Side-chain substitutions in a nanobody against a DUF86 domain-containing protein

The target was a DUF86 domain-containing protein from the Rhizobium/Agrobacterium group.

Target sequence: MSFDRGRLLDHIEQMEEAAENAIAFVSNSEKIDVIRDIKTQMAVSMALVILGESVAKVLRLNPHIGDDHPEIPWMKIKAMRNLVAHDYFELEFEVVWKTVREDLPQLLAQLRALRHIHAQGE

Starting nanobody, numbered sequentially along the chain: EVQLVESGGGLVQPGGSLTLSCAASGFTFSINRMAWYRQAPGKKRELVAGITSDGRTRYMDSVKGRFTISRDNAKNSVYLQMNSLRAEDTAVYYCAAVVYSRFPTMYWGQGTLVTVSS

Structure prediction before any mutation:
Amino acid sequence: MSFDRGRLLDHIEQMEEAAENAIAFVSNSEKIDVIRDIKTQMAVSMALVILGESVAKVLRLNPHIGDDHPEIPWMKIKAMRNLVAHDYFELEFEVVWKTVREDLPQLLAQLRALRHIHAQGE
Amino acid sequence: EVQLVESGGGLVQPGGSLTLSCAASGFTFSINRMAWYRQAPGKKRELVAGITSDGRTRYMDSVKGRFTISRDNAKNSVYLQMNSLRAEDTAVYYCAAVVYSRFPTMYWGQGTLVTVSS
Repeated sequence: MSFDRGRLLDHIEQMEEAAENAIAFVSNSEKIDVIRDIKTQMAVSMALVILGESVAKVLRLNPHIGDDHPEIPWMKIKAMRNLVAHDYFELEFEVVWKTVREDLPQLLAQLRALRHIHAQGE
Repeated sequence: EVQLVESGGGLVQPGGSLTLSCAASGFTFSINRMAWYRQAPGKKRELVAGITSDGRTRYMDSVKGRFTISRDNAKNSVYLQMNSLRAEDTAVYYCAAVVYSRFPTMYWGQGTLVTVSS
């Protein structure tokens, strides 16, 4: 029975899926087109919320993962959820765009490597 | 290191005016949105006013027409001009910014107390 490892892998996969979705939602778009597209902006925002919530679940299961994998900014990603969902300071679109276009691809590669390591670690 | 340092708080009578200032450092101020929040005792922190990098502003309803947010990109500073102050404006006022550095991060100043009392 590998319930803790299995649940950790599920949450990492949820992070991957959220990052993949956010990237895909804008993959064939120019920035100017997304600025005018509230539906895409809301979809990207939800993907970022799910990403941050999945990090919170990973941290609950493995509080030391930040020490083991410091290349992933776990606490920043977790806190981003609140910026998107709860804080009324309007998140500047430029920041959302940079996050999705510049940060998420690197994070996705890091998550895939992490999940591969845990899948092997038997 | 990102730093936000508020100043200008104090005791003022109802109907009075006060200007809050926030000096920012450690990030590229001119491309960042800035905001003022406030928190009254026993209440949750709430957005008071925001200003985009290109100067567009937003205000909470209860302060529209009384408060003005502005910025000076040359001085890396944001301001809150507060006029026609009321007792319900009493709060600690916080300067805030969402700064991009490998994911967006919200930074807060230490806060400056505004007390509106006769």

Every structure and binding effect described here was computed, and none was measured.

The first round tried Tyr100→Glu in the nanobody's CDR3 loop, and the variant performed about as well in silico as the starting design, which remained the parent sequence. Tyrosine had rested against target Val95, Lys98 and Asp103 and hydrogen-bonded to Asp103, whereas glutamate kept only the Val95 contact. Nearby, binder Ser101 exchanged its backbone hydrogen bond to target Lys76 for another hydrogen bond to that lysine, and binder Arg102 reached target Gln106. These adjustments may have offset the loss of the ring.

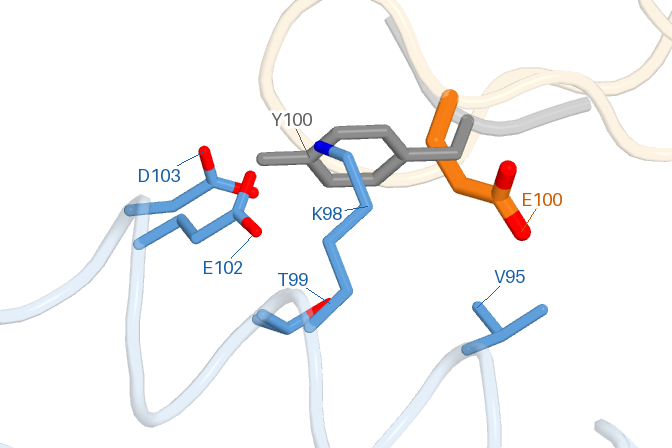
Tyr100→Glu, with the old side chain in gray, the new one in orange, and target residues including Val95, Lys98 and Asp103 in blue. These views use one predicted model apiece and draw its polar contacts as dashes; the text counts only contacts that most of the models share.

In round two, Phe103→Met in CDR3 underperformed the parent sequence in silico. The phenylalanine ring had sat among target Pro73, Ile77, Met80, Thr99, Asp103, Leu104 and Leu107, a largely hydrophobic, helical patch, while its backbone hydrogen-bonded to Asp103. The variant could not be placed reliably on the target. Methionine is also hydrophobic, so the patch may favor a broad, rigid ring over a flexible chain.

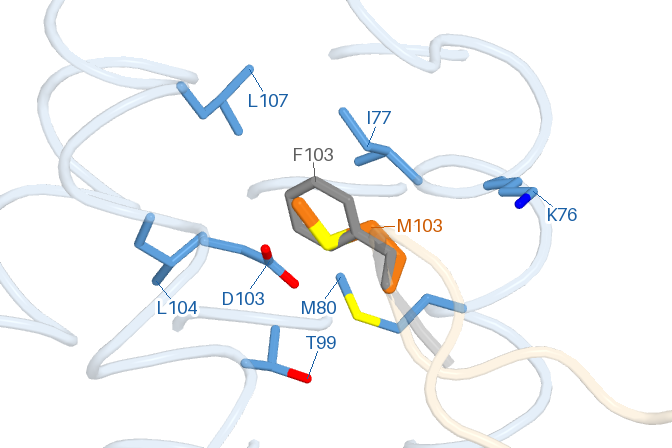
Phe103→Met among target residues including Ile77, Met80 and Leu107.

Round three made the CDR3 substitution Ser101→Thr, which came out level with the parent sequence and was not kept. Serine had formed a backbone hydrogen bond with target Lys76, and threonine also hydrogen-bonded to that lysine. Both are small, neutral hydroxyl residues, and the added methyl group apparently mattered little.

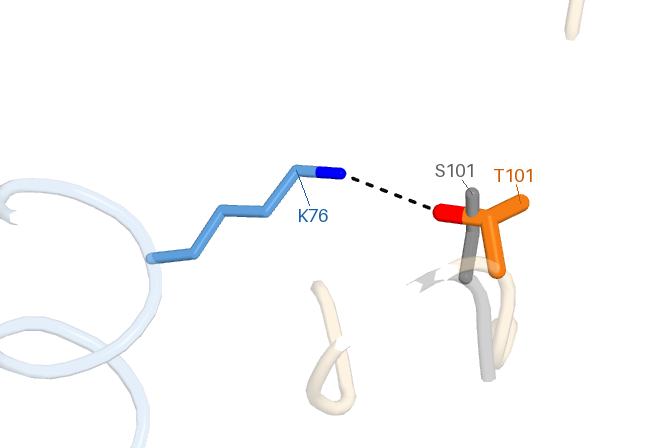
Ser101→Thr beside target Lys76.

Ser53→Arg in CDR2, the fourth round, made no appreciable difference in silico and was set aside. Serine had only grazed target Glu92. Arginine could in principle pair with that acid, but it found no stable partner, and binder Tyr100 lost its packing against target Asp103. A nearby opposite charge did not guarantee a salt bridge.

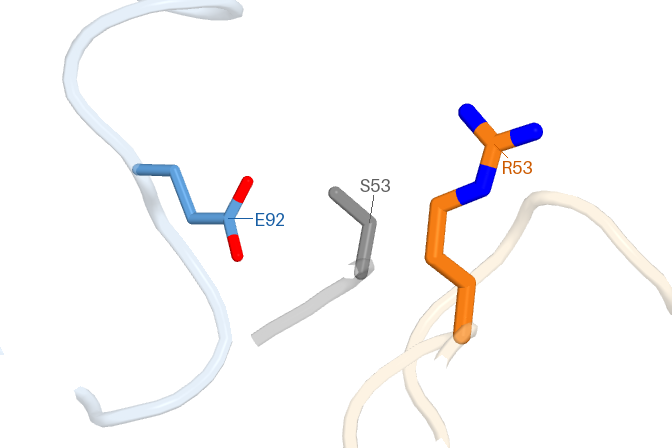
Ser53→Arg near target Glu92.

With Arg33→Thr in CDR1, round five outperformed the parent sequence in silico. Arginine had lain against target Phe89, Glu90 and Glu92, with a backbone hydrogen bond to Glu92, a loop residue. Threonine gave up Glu90, kept the rest and added a hydrogen bond to Glu92, while binder Ser53 gained a backbone hydrogen bond to the same glutamate. A short hydroxyl side chain probably let the nanobody settle against this loop better than a long cationic one. Thr33 was carried forward.

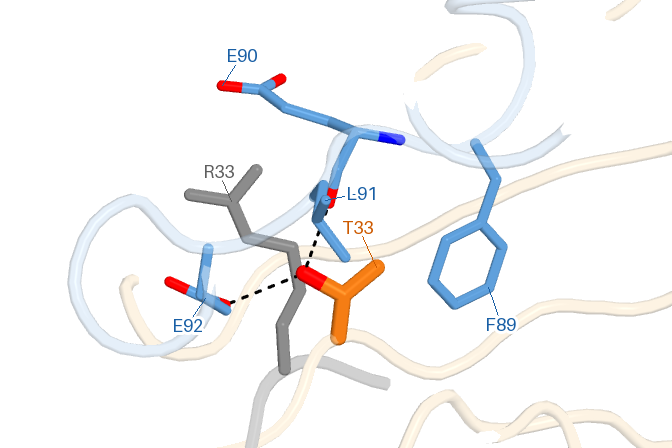
Arg33→Thr with target Phe89, Glu90, Leu91 and Glu92.

Round six introduced Phe103→Gly in CDR3 and underperformed the new parent sequence by a wide margin in silico. Glycine has no side chain to replace the ring against target Ile77, Met80, Leu104 and their neighbors, and no dependable binding arrangement emerged. The ring seemed to anchor the whole loop.

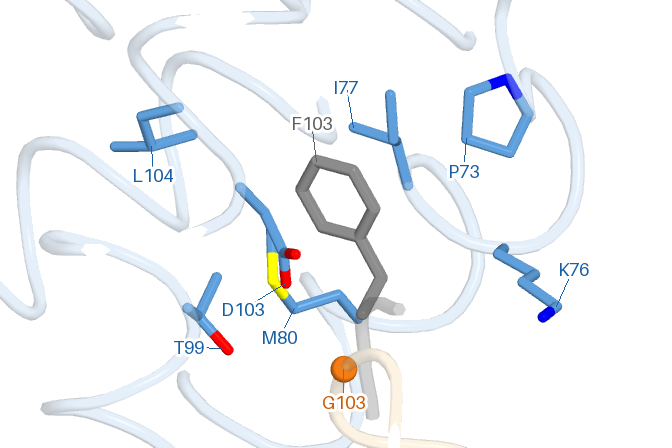
Phe103→Gly overlaid on the parent's pose, with target residues including Pro73, Ile77 and Met80.

The seventh round, Ala35→Phe in CDR1, underperformed in silico. Both alanine and phenylalanine lay against target Phe89, so the larger residue gained no new partner. The contacts did not explain the decline, although a ring may be hard to accommodate where a methyl group had fitted.

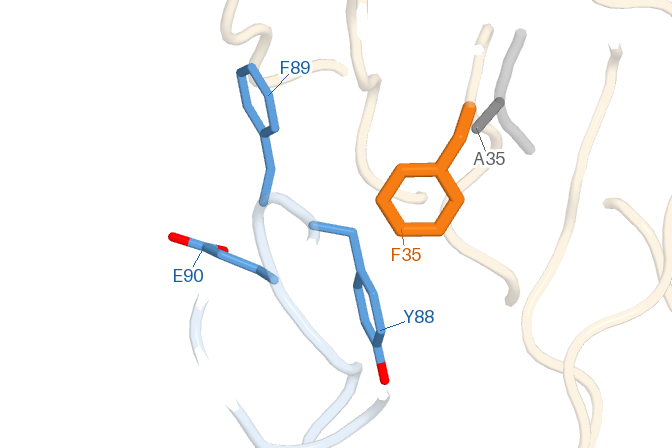
Ala35→Phe near target Tyr88, Phe89 and Glu90.

Round eight brought Arg56→Gly in CDR2, and the variant underperformed the parent sequence in silico. Arginine's salt bridge to target Glu90 disappeared, glycine made no lasting contact, and the nanobody shifted on the target. Binder Leu47 now met target Leu91, but binder Thr33 lost its packing against target Phe89 and its hydrogen bonds to Glu92. Either the missing charge or glycine's flexibility could have unsettled this side of the interface.

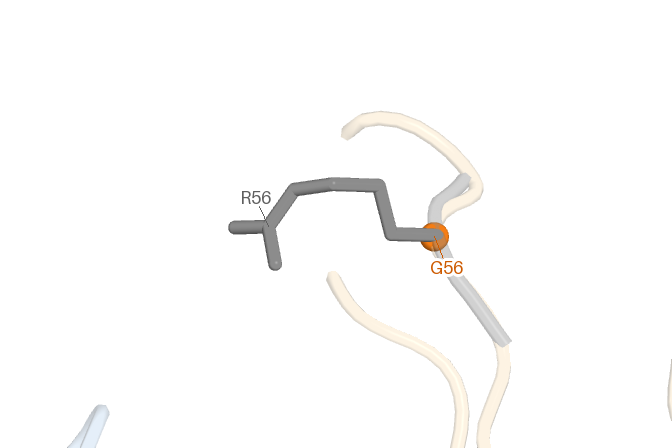
Arg56→Gly, with the parent overlaid on the variant's pose and no target residue close enough to draw.

In round nine, the CDR3 substitution Ser101→Asp greatly outperformed the parent sequence in silico. Aspartate preserved the backbone hydrogen bond to target Lys76 and added a salt bridge to it. Because neutral threonine had changed little here, the negative charge was the likely source of the gain. Binder Arg102 also acquired a backbone hydrogen bond to target Thr99 while losing a hydrogen bond to Gln110. Binder Tyr100 left target Val95, and binder Phe103 lost its backbone hydrogen bond to target Asp103. Asp101 joined Thr33 in the parent sequence.

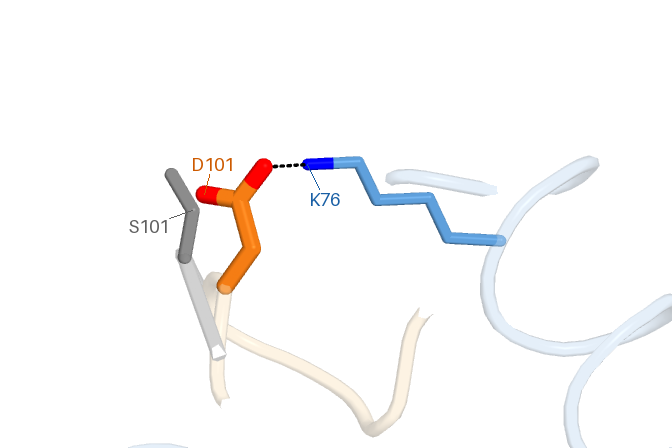
Ser101→Asp beside target Lys76.

Val98→Ile in CDR3 roughly matched the parent sequence in round ten and was not adopted. Both side chains touched target Leu83, Glu90 and Leu91. The site apparently had room for a slightly larger branched residue, but the extra carbon reached nothing new.

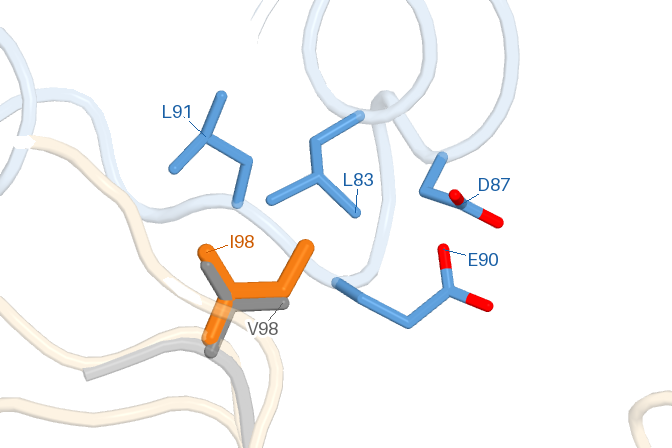
Val98→Ile with target Leu83, Asp87, Glu90 and Leu91.

Round eleven tested Arg102→Gly in CDR3, which underperformed in silico. The backbone hydrogen bond to target Thr99 survived, so the contacts offered no direct explanation. One possibility is that glycine loosened the loop between binder Asp101 and Phe103, making the bound shape more costly to adopt.

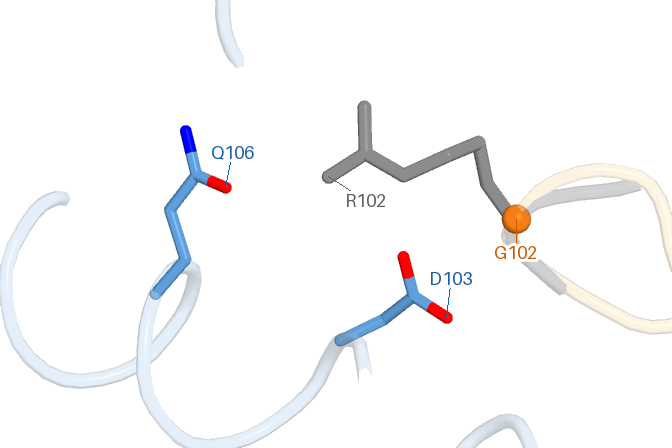
Arg102→Gly near target Asp103 and Gln106.

The twelfth round, Met106→Arg in CDR3, outperformed the parent sequence in silico. Methionine had rested against target Leu83. Arginine retained that contact and formed salt bridges with target Asp87 and Glu90, although binder Val98 lost touch with target Leu91. Arginine's hydrocarbon stem and charged tip plausibly suited a helical surface where a leucine lies beside acidic residues. Arg106 was carried forward with Thr33 and Asp101.

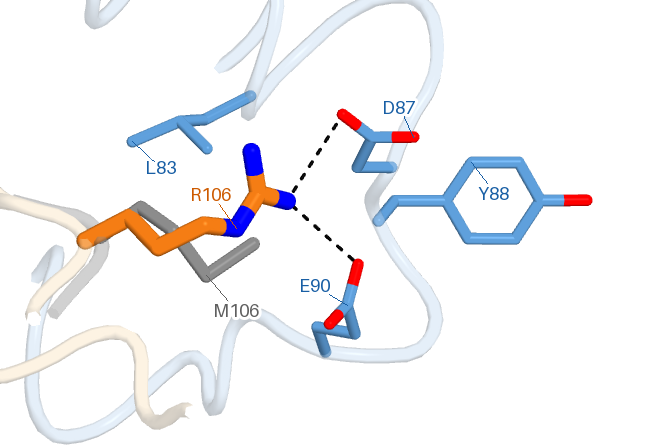
Met106→Arg with target Leu83, Asp87, Tyr88 and Glu90.

Round thirteen made Phe103→Asn in CDR3, and this variant heavily underperformed the updated parent sequence in silico. The ring's contacts with target Pro73, Ile77, Met80, Thr99, Leu104 and Leu107 gave way to contact with Lys76 alone. The backbone hydrogen bonds from binder Asp101 to target Lys76 and from binder Arg102 to target Thr99 also vanished. A small polar amide appeared unable to occupy the hydrophobic patch or hold its neighbors in position.

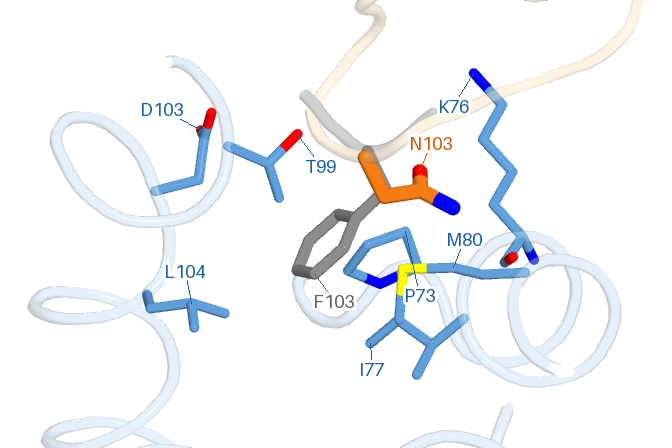
Phe103→Asn with target residues including Lys76, Ile77 and Met80.

In round fourteen, Arg56→Lys in CDR2 performed on a par with the parent sequence, which stayed unchanged. By this stage the arginine only brushed target Phe89, with no salt bridge to Glu90, and lysine did the same. Keeping a long, positive side chain was presumably a mild change at so peripheral a position.

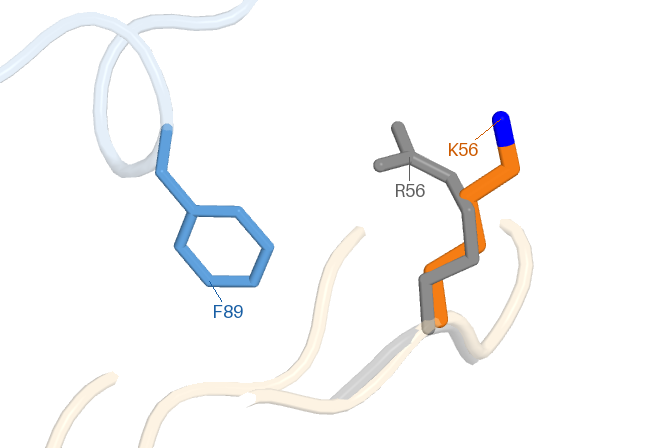
Arg56→Lys near target Phe89.

Arg102→His in CDR3 left the computed performance essentially unchanged in round fifteen and was not retained. Histidine kept the backbone hydrogen bond to target Thr99 and both touched and hydrogen-bonded to target Asp103, which binder Phe103 also contacted again. The added contacts brought no clear benefit. Taken with the glycine result, this suggested that having a side chain here mattered more than its identity.

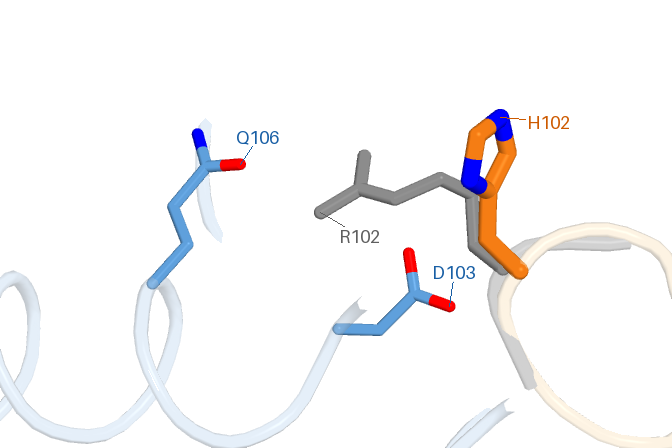
Arg102→His near target Asp103 and Gln106.

Round sixteen repeated Phe103→Gly, now in the parent sequence carrying Asp101 and Arg106, and it underperformed severely in silico. With the ring gone from the patch around target Ile77, Met80 and Leu104, the nanobody's placement was again uncertain. The salt bridges acquired since round six evidently could not make up for that hydrophobic packing.

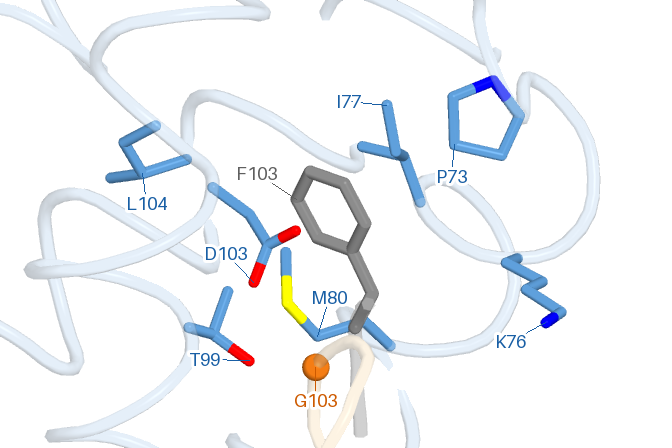
Phe103→Gly overlaid on the parent's pose, with target residues including Met80, Thr99 and Leu104.

For round seventeen, Thr57→Tyr in CDR2 gave much the same result as the parent sequence and was dropped. Threonine and tyrosine each made only glancing contact with target Phe89, while binder Arg106 gained packing against target Asp87. An aromatic ring seemed to add little at the rim of the interface.

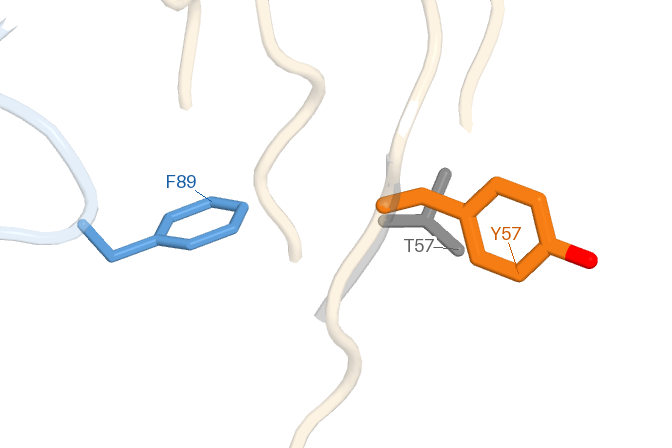
Thr57→Tyr near target Phe89.

The eighteenth round, Phe103→Val in CDR3, underperformed by a large margin in silico. No trustworthy pose was found for the variant. Valine is hydrophobic but short, and probably could not span the surface from target Pro73 to Leu107 as the ring had. As with methionine, nonpolar character alone appeared insufficient.

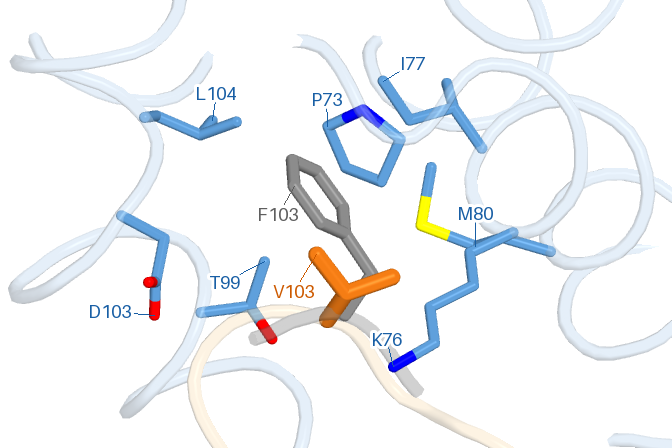
Phe103→Val overlaid on the parent's pose, with target residues including Ile77, Met80 and Leu104.

In round nineteen, Asp101→Glu in CDR3 underperformed the parent sequence in silico. Both acids made a backbone hydrogen bond and a salt bridge with target Lys76, so the contacts did not distinguish them. Glutamate's extra methylene may have given poorer geometry or more flexibility to restrain. Asp101 stayed.

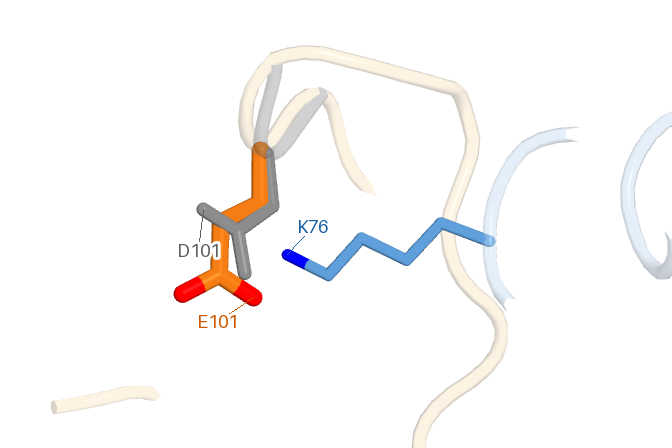
Asp101→Glu beside target Lys76.

The best design overall came from round twelve and combined Arg33→Thr, Ser101→Asp and Met106→Arg. It far outperformed the starting nanobody in silico, and its interface was predicted with confidence.

Final nanobody sequence: EVQLVESGGGLVQPGGSLTLSCAASGFTFSINTMAWYRQAPGKKRELVAGITSDGRTRYMDSVKGRFTISRDNAKNSVYLQMNSLRAEDTAVYYCAAVVYDRFPTRYWGQGTLVTVSS

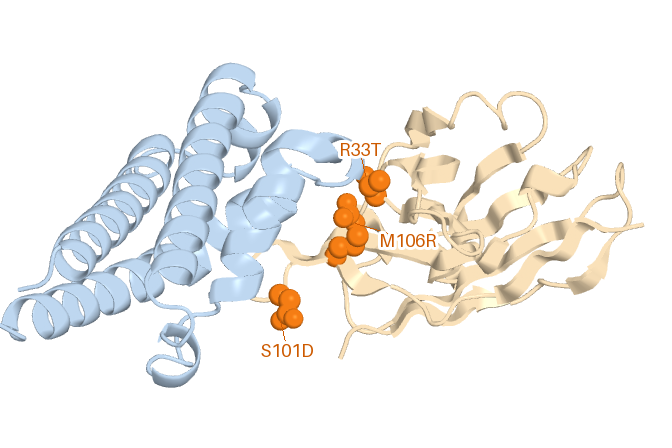
The whole final complex, with the target in pale blue, the nanobody in pale orange and the side chains that differ from the start as orange spheres.

Against this target, the predictions favored a hydrophobic anchor flanked by well-placed charges. Binder position 103 called for phenylalanine on the patch around target Ile77, Met80, Leu104 and Leu107, with binder Pro104 alongside against target Met80, Leu91, Val95 and Thr99. Position 101 did best with the short acid aspartate facing target Lys76, and position 106 with arginine reaching past target Leu83 to Asp87 and Glu90. At position 33, a small hydroxyl residue was favored, hydrogen-bonding to target Glu92 together with binder Ser53.

The predictions disfavored smaller, more flexible or polar replacements for binder Phe103, a bulky ring at position 35, the longer acid at 101, and glycine at 56 or 102. Enlarging binder residues 53, 57 or 98 brought no predicted advantage, so the favored side chains were those whose length and chemistry matched a target partner within reach.